# Side-chain swaps in a nanobody against a Paracoccaceae metal-binding protein

The target is a metal-binding protein from Paracoccaceae.

Target sequence: MDEKVQDMTRVIICDTCAAAGEAPQGEAFAQALRQRVGEDVSVETTSCMNQCDTPISLALREEGKDIYLFHSVDPAQDLDDTLALIELYRGLQGGTIEDARPAGRLRHCLTARVPC

Starting nanobody, numbered sequentially along the chain: EVQLVESGGGLVQAGGSLRLFCAASGFTFSDSWMAWLRQAPGKRREWVADINSEGEPFYADSVKDRFTISRDNAKNTVSLQMNSLKPEDTAIYFCAREEPHIIDLPDDIDKNYDYWGQGTQVTVSS

Co-folded model of the target and the binder:
């Protein structure tokens, strides 16, 4: 049988950047997300997405969809808003997120949207 | 006819406080999400704070814990209490009404708002 390739929503979190004087919090945040998301969502960590001045960086990607890159995601306050953001992204059937209000403050944290 | 009119701006020394007001008319204010934005000289307009129809506030990191947004649905006003002001808070402050929108990019944020006031100047001297 050919290995099945699935289109998954991938959440990619920087695990090396931190606010001045703080330990990196990316891996702990990724673990918190993994406990809350479904099996169609993969939460991964990576060392740098070139946004170390505004930690924590988070990217959303899925085959056939634009890539969204966020800055300043705060593990202390943004867990529920990140889950809402992931669900908005998963629900796209094309185009862009048209109403980001469920993502709370994260709707103000976009660094880039890269067309697929 | 939608109107938003800001007031309360002025000159203040660093560490001081100001309170901005925005009087709204011509729409169902209690159903709307309202925001404050600011534009410093030579810079793009940036989001400062917003408040949803349920009264829940959201703040930019640069003003969190110093500024407080609030609304009075009986008077159709939104206000911004600004404490511990810094010279970098110097800007024209705008009241705006949010509409459903794509996620903000710095160079596109004006698309997220369908009505704007004329702005009120805040100057913080060192």
């Amino acid at each position: 049988m050919d290995e099945k390739v699935q289109d998954m929503t991938r959440v990619i979190i920087c695990d090396t950047c931190a606010a001045a004087g703080e330990a990196p919090q990316g891996e702990a945040f990724a673990q918190a997300l993994r406990q809350r998301v479904g099996e169609d969502v993969s939460v991964e960590t990576t060392s740098c997405m070139n946004q170390c001045d505004t930690p924590i960086s988070l990217a959303l990607r899925e085959e056939g969809k634009d890539i969204y890159l966020f800055h300043s995601v705060d593990p202390a306050q943004d867990l529920d808003d990140t889950l809402a953001l992931i669900e908005l992204y998963r629900g796209l059937q094309g185009g862009t997120i048209e109403d980001a209000r469920p993502a709370g403050r994260l709707r103000h944290c976009l660094t880039a949207r890269v067309p697929c | 006819e939608v109107q938003l009119v800001e007031s309360g701006g002025g000159l203040v020394q660093a560490g001081g406080s100001l309170r901005l007001f925005c009087a709204a008319s011509g729409f169902t204010f209690s159903d709307s999400w309202m925001a404050w934005l600011r534009q410093a000289p030579g810079k793009r307009r940036e989001w400062v704070a917003d408040i949803n129809s349920e009264g829940e506030p959201f703040y930019a990191d640069s003003v969190k814990d110093r500024f407080t947004i609030s609304r009075d649905n009986a008077k159709n006003t939104v206000s911004l209490q600004m404490n511990s002001l810094k010279p970098e808070d110097t800007a024209i402050y705008f009241c705006a009404r949010e509409e459903p929108h794509i996620i903000d990019l710095p160079d596109d944020i004006d698309k997220n708002y369908d009505y704007w006031g004329q702005g009120t100047q805040v100057t913080v001297s060192s």

Every structure and binding outcome described here comes from computation, and none has been measured experimentally.

## Asp50Trp/Phe58Trp

The starting nanobody is the first template, meaning the best design so far, on which each variant is built. In its CDR2, Asp50 forms a salt bridge with target Arg107 and a hydrogen bond to target His108, while Phe58 rests against target Gly104 and Arg105. Both become tryptophan, and predicted affinity for the target worsens.

The variant cannot be placed reliably on the target. A lost charge pair and added bulk are both plausible causes, but their effects cannot be separated.

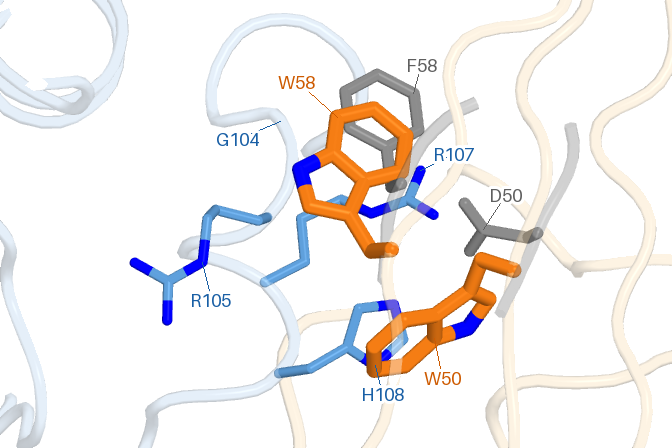
Asp50Trp/Phe58Trp beside target Gly104, Arg105, Arg107 and His108, with old side chains in gray, new ones in orange and target residues in blue. Here and below, any dashes link polar atoms that lie close in one sampled model; the text follows the consensus of the predictions, so the two can differ.

## Phe58Asp

This swap exchanges the ring lying against target Gly104 and Arg105 for a short acid. With Phe58Asp, the binder is predicted to hold the target less firmly.

No dependable binding geometry emerges. Although an acid might seem suited to the nearby target arginines, aspartate probably covers too little of the surface that the ring occupied.

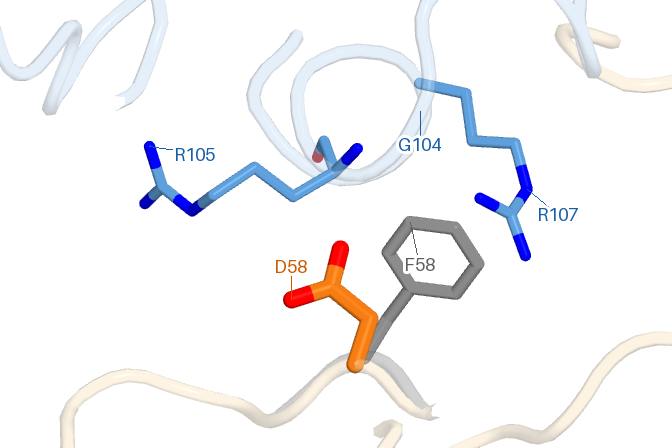
Phe58Asp overlaid on the template's pose, with target Gly104, Arg105 and Arg107.

## Asp104His

In CDR3, Asp104 shares a main-chain hydrogen bond with target Arg107, and both touches and hydrogen-bonds to target His108. If it becomes histidine, predicted binding stays about level.

His104 keeps the main-chain bond, lies against both target residues and hydrogen-bonds to Arg107 in place of His108. Binder Ile103 also reaches target Ile97. The exchanges appear to balance, suggesting that the acid is dispensable, and the template is unchanged.

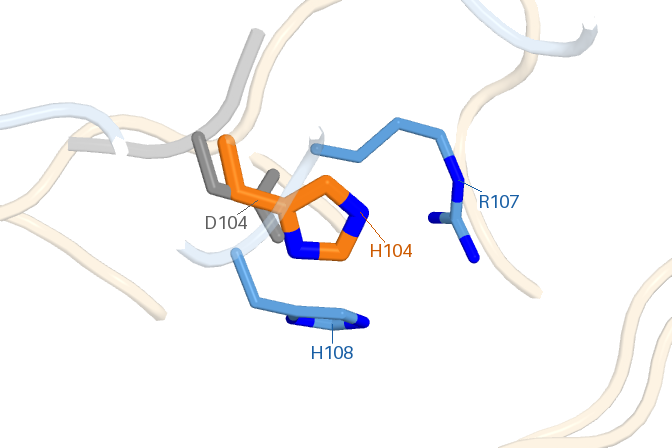
Asp104His with target Arg107 and His108.

## Tyr113Trp

Tyr113 of CDR3 only grazes target His108. The Tyr113Trp variant, modelled against the target, shows essentially no change in affinity.

Trp113 finds no lasting contact. Elsewhere, binder Glu98 meets target Arg101, binder His101 gains a backbone hydrogen bond to target Asp99, and binder Asp104 pairs with target Arg113. These additions bring no evident benefit, and the swap is set aside.

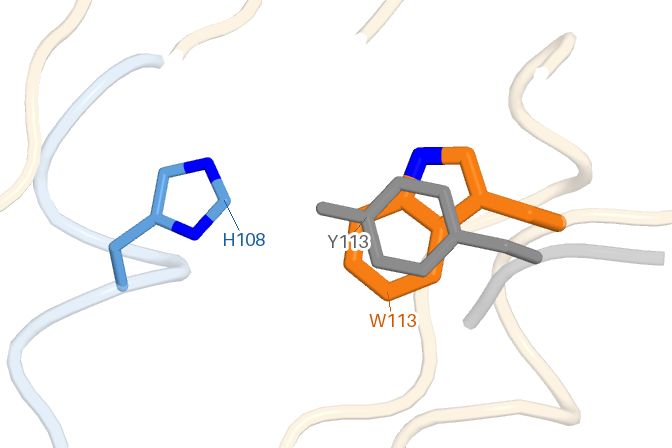
Tyr113Trp with target His108.

## Phe58Gln

Glutamine replaces the binder ring that covers target Gly104 and Arg105. Predicted affinity for the target is maintained.

Gln58 preserves that packing and adds hydrogen bonds to target Arg107 and the backbone of target Arg105, while binder Glu98 comes against target Arg101. A neutral side chain with enough reach can apparently stand in for the ring, although the template keeps Phe58.

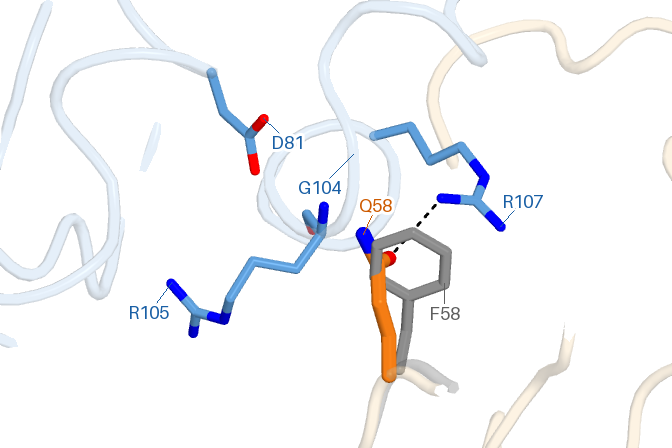
Phe58Gln with target Asp81, Gly104, Arg105 and Arg107.

## Phe58Asp/Ile103Trp

Aspartate again replaces the ring on target Gly104 and Arg105, now alongside tryptophan at binder position 103. There, Ile103 of CDR3 sits in a largely hydrophobic patch formed by target Tyr68, Phe70, Ala100, Arg107 and Leu110. With both swaps, the binder is expected to hold the target far less firmly.

The modelled complex is too uncertain to show new contacts. The loss exceeds that of Phe58Asp alone, which suggests that the patch cannot accommodate an indole.

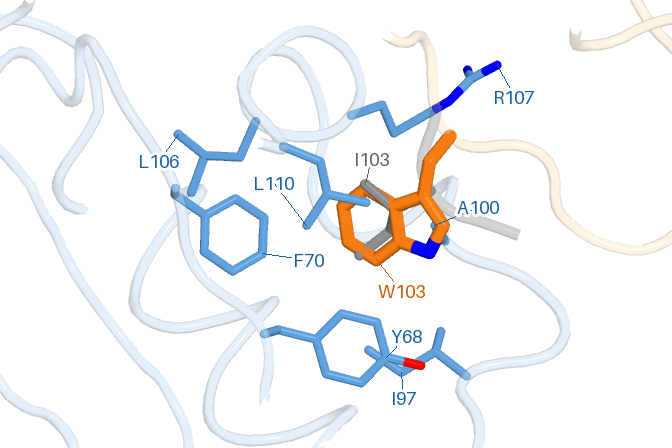
Ile103Trp among target Tyr68, Phe70, Ile97, Ala100, Arg107 and Leu110.

## His101Trp

His101 of CDR3 is hydrogen-bonded to target Ala100, main chain to main chain. If tryptophan takes its place, computed binding stays much the same.

Trp101 retains that bond, adds backbone-mediated bonds with target Asp99 and Arg107, and leans on target Ala100, Arg107 and His108. The contacts do not explain why this brings no gain. The template keeps histidine.

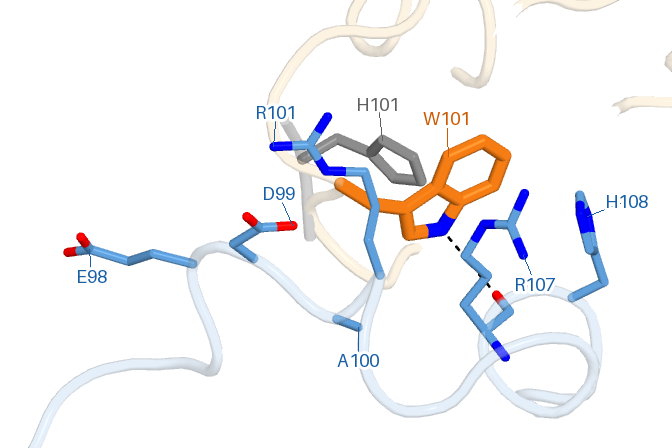
His101Trp with target Asp99, Ala100, Arg107 and His108.

## Glu98Met

Binder Glu98, in CDR3, forms a salt bridge with target Arg107. The Glu98Met variant, assessed against the target, shows a predicted loss in affinity.

Its position on the target is uncertain. Methionine has similar length but no charge, so the missing salt bridge is the likely cause.

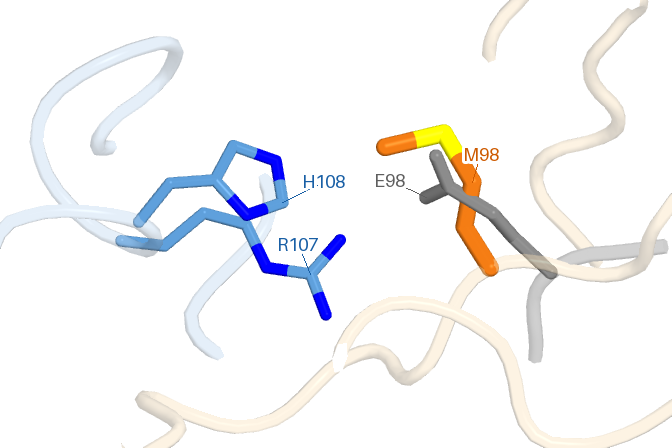
Glu98Met with target Arg107 and His108.

## Ile103Leu

Binder Ile103, which contacts target Tyr68, Phe70, Ala100, Arg107 and Leu110, becomes its isomer leucine. Predicted affinity for the target improves, and this variant becomes the template.

Leu103 keeps those neighbours and adds packing and a main-chain hydrogen bond with target Ile97. Binder His101 gains backbone-mediated bonds with target Asp99 and Arg107, and binder Asp104 forms a salt bridge with target Arg113. Moving the side-chain branch away from the backbone probably lets the loop settle more closely without added volume.

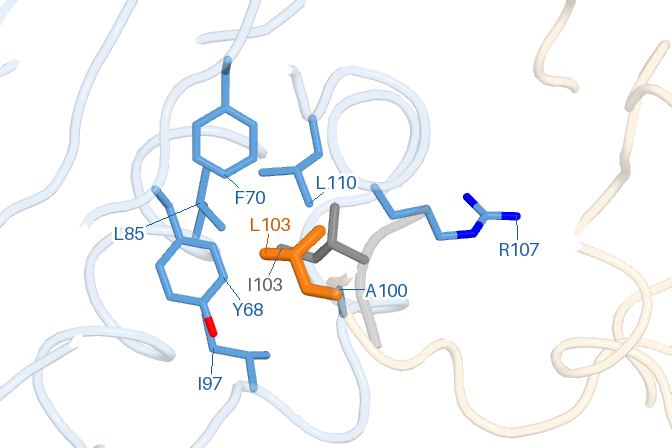
Ile103Leu among target Tyr68, Phe70, Ile97, Ala100, Arg107 and Leu110.

## His101Tyr/Leu103Tyr

In the new template, His101 hydrogen-bonds with target Asp99, Ala100 and Arg107, and Leu103 occupies the hydrophobic patch. With tyrosine at both positions, the binder is predicted to grip the target much more weakly.

No trustworthy arrangement of the complex is found. Since binder position 101 earlier tolerated tryptophan, crowding by Tyr103 is the likelier explanation, though this variant does not isolate it.

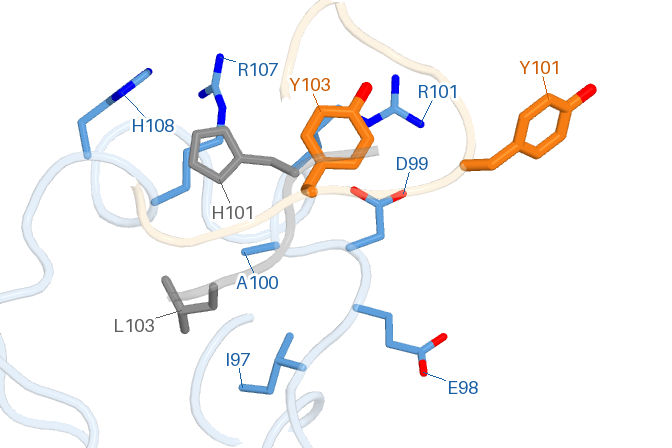
His101Tyr/Leu103Tyr overlaid on the template's pose, with target Ile97, Asp99, Ala100 and Arg107.

## Glu98Asp

Binder Glu98 now lies against target Arg101 as well as pairing with target Arg107. If it is shortened to aspartate, predicted binding goes down.

Asp98 keeps the salt bridge but no longer reaches target Arg101, and binder His101 loses its bond to the backbone of target Arg107. A salt bridge gained between binder Asp61 and target Arg105 does not compensate. Taken with Glu98Met, this suggests that the position needs both charge and length.

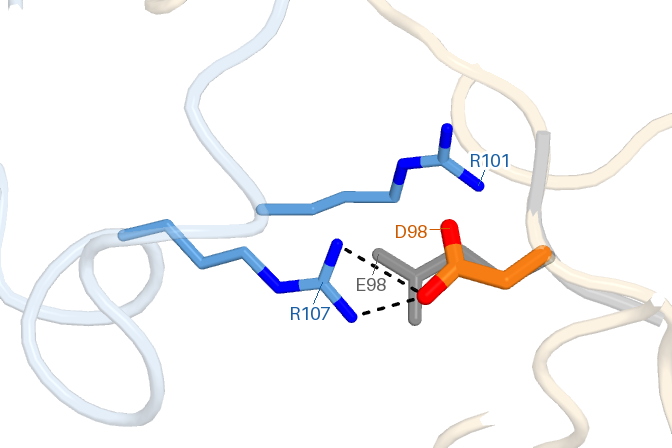
Glu98Asp with target Arg101 and Arg107.

## Glu99Trp

Glu99 of CDR3 makes only glancing contact with target Arg101. The Glu99Trp variant, modelled against the target, gives no appreciable change in affinity.

The indole does settle against that arginine, but this packing seems to add little, and the swap is not kept.

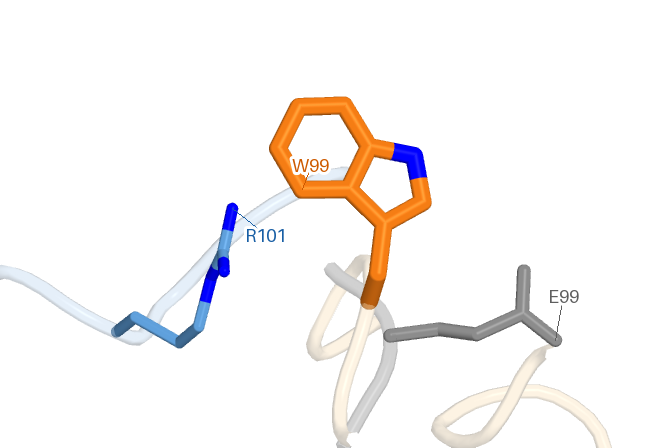
Glu99Trp with target Arg101.

## Asp50Glu/Asp104Trp

Binder Asp50, which engages target Arg107 and His108, lengthens to glutamate, while binder Asp104, paired with target Arg113, becomes tryptophan. Predicted affinity for the target worsens sharply.

New contacts cannot be assigned with confidence. The longer acid may misalign its charge pair, or the indole may crowd the interface, and neither swap can be blamed alone.

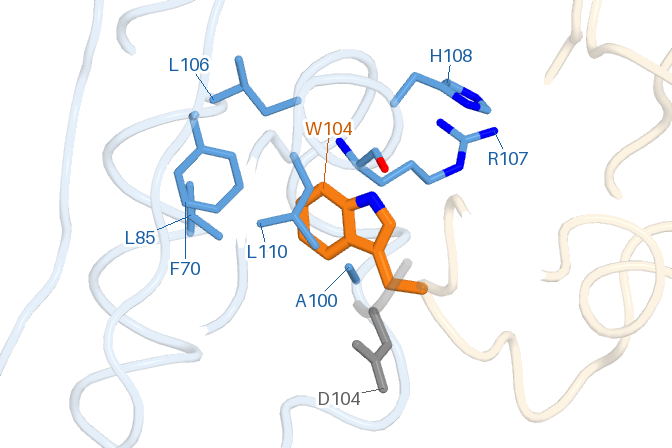
Asp104Trp overlaid on the template's pose, with target Phe70, Arg107, His108 and Leu110.

## Trp33Tyr/Glu56Arg

Trp33 of CDR1 rests on target Arg101 and Arg107, whereas Glu56 of CDR2 has no persistent partner. With Trp33Tyr/Glu56Arg, the binder is predicted to hold the target more firmly, and both swaps enter the template.

Tyr33 retains only the contact with target Arg101, and Arg56 forms a salt bridge with target Asp81. Reversing the charge near that acid is an attractive explanation, but the smaller ring may also contribute.

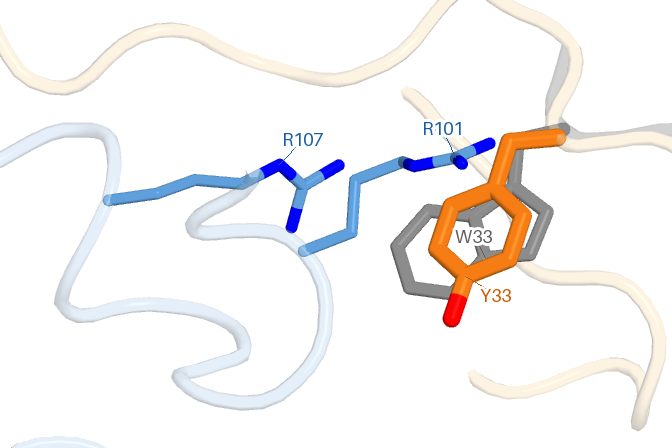
Trp33Tyr with target Arg101 and Arg107.

## Phe58Asp/Leu103Tyr

Binder Phe58 covers target Gly104 and Arg105, while binder Leu103 fills the hydrophobic patch and bonds to the main chain of target Ile97. If they become aspartate and tyrosine respectively, predicted binding falls steeply.

Asp58 touches target Arg105 and bonds to its backbone, but Tyr103 merely brushes target Leu110. Binder His101 trades its bonds with target Asp99 and Ala100 for the backbone of target Glu98. Binder Ile102 moves onto target Ile97 and Ala100, and binder Glu98 leaves target Arg101. This rearrangement suggests that tyrosine does not fit the patch, probably compounding the cost of Phe58Asp.

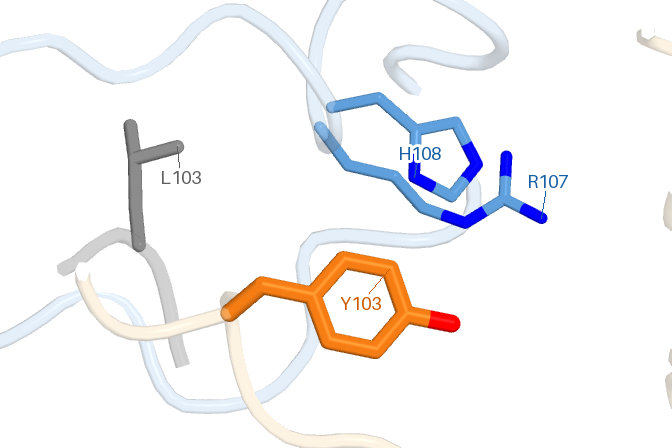
Leu103Tyr with target Arg107 and His108, the template overlaid on the variant's pose.

## Asp104Ser

Binder Asp104 lies against target Arg113 and forms a salt bridge with it. The Asp104Ser variant, evaluated against the target, shows no real change in computed affinity.

Ser104 only skims target Leu110, and binder Leu103 loses its main-chain bond with target Ile97. As with histidine, removing this acid appears to cost little. The template retains Asp104.

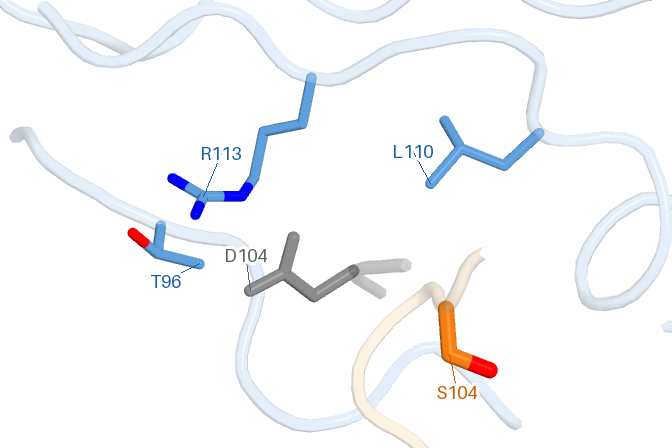
Asp104Ser with target Thr96, Leu110 and Arg113.

## Glu99Gly

Binder Glu99, still scarcely in contact with target Arg101, is reduced to glycine. Predicted affinity for the target improves, and the swap is carried forward.

The backbones of binder Gly99 and Glu98 both now hydrogen-bond to target Arg101. Given that tryptophan's packing made no difference here, the benefit probably comes from glycine's flexibility, which could let the main chain turn toward the arginine.

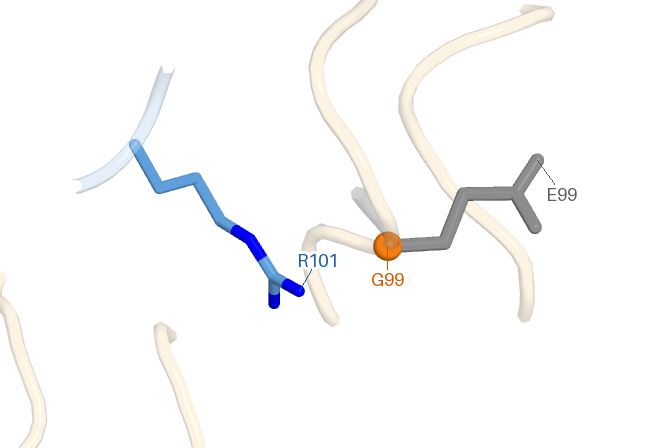
Glu99Gly with target Arg101.

## Trp33Tyr/Glu56Arg/Glu99Gly/Ile103Leu

The best design of the series combines these four swaps. It is predicted to bind far better than the starting nanobody, and its interface is modelled with confidence.

Final sequence: EVQLVESGGGLVQAGGSLRLFCAASGFTFSDSYMAWLRQAPGKRREWVADINSEGRPFYADSVKDRFTISRDNAKNTVSLQMNSLKPEDTAIYFCAREGPHILDLPDDIDKNYDYWGQGTQVTVSS

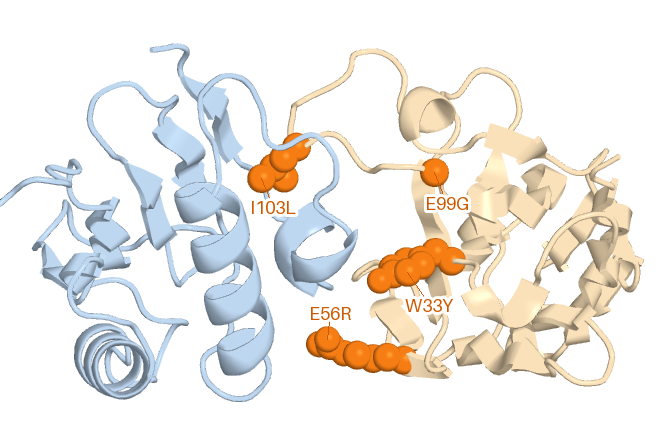
The whole final complex, with the target in pale blue, the binder in pale orange and side chains that differ from the start as orange spheres.

The predictions favor a binder that combines a compact hydrophobic anchor with well-placed charges. Binder position 103 does best with leucine, set against target Tyr68, Phe70, Ile97, Ala100 and Leu110. Target Arg107 is met by binder Glu98, whose charge and reach both seem necessary, and by binder Asp50, which is varied only in double swaps. Binder Arg56, facing target Asp81, and Tyr33, on target Arg101, are favored as a pair.

Main-chain hydrogen bonds also appear to carry the interface, with binder Gly99 reaching target Arg101 and binder His101 lying along target Asp99 and Ala100. Binder position 58 accepts phenylalanine or glutamine over target Gly104 and Arg105. Tryptophan at binder position 101 or 113, and histidine or serine at 104, are tolerated without benefit.

The predictions argue against aspartate at binder position 58 and against a shortened or uncharged residue at 98. Replacing Asp50 or placing a large aromatic ring at 103 is also best avoided, since every variant containing such a swap is predicted to bind less well, although each carries a second change.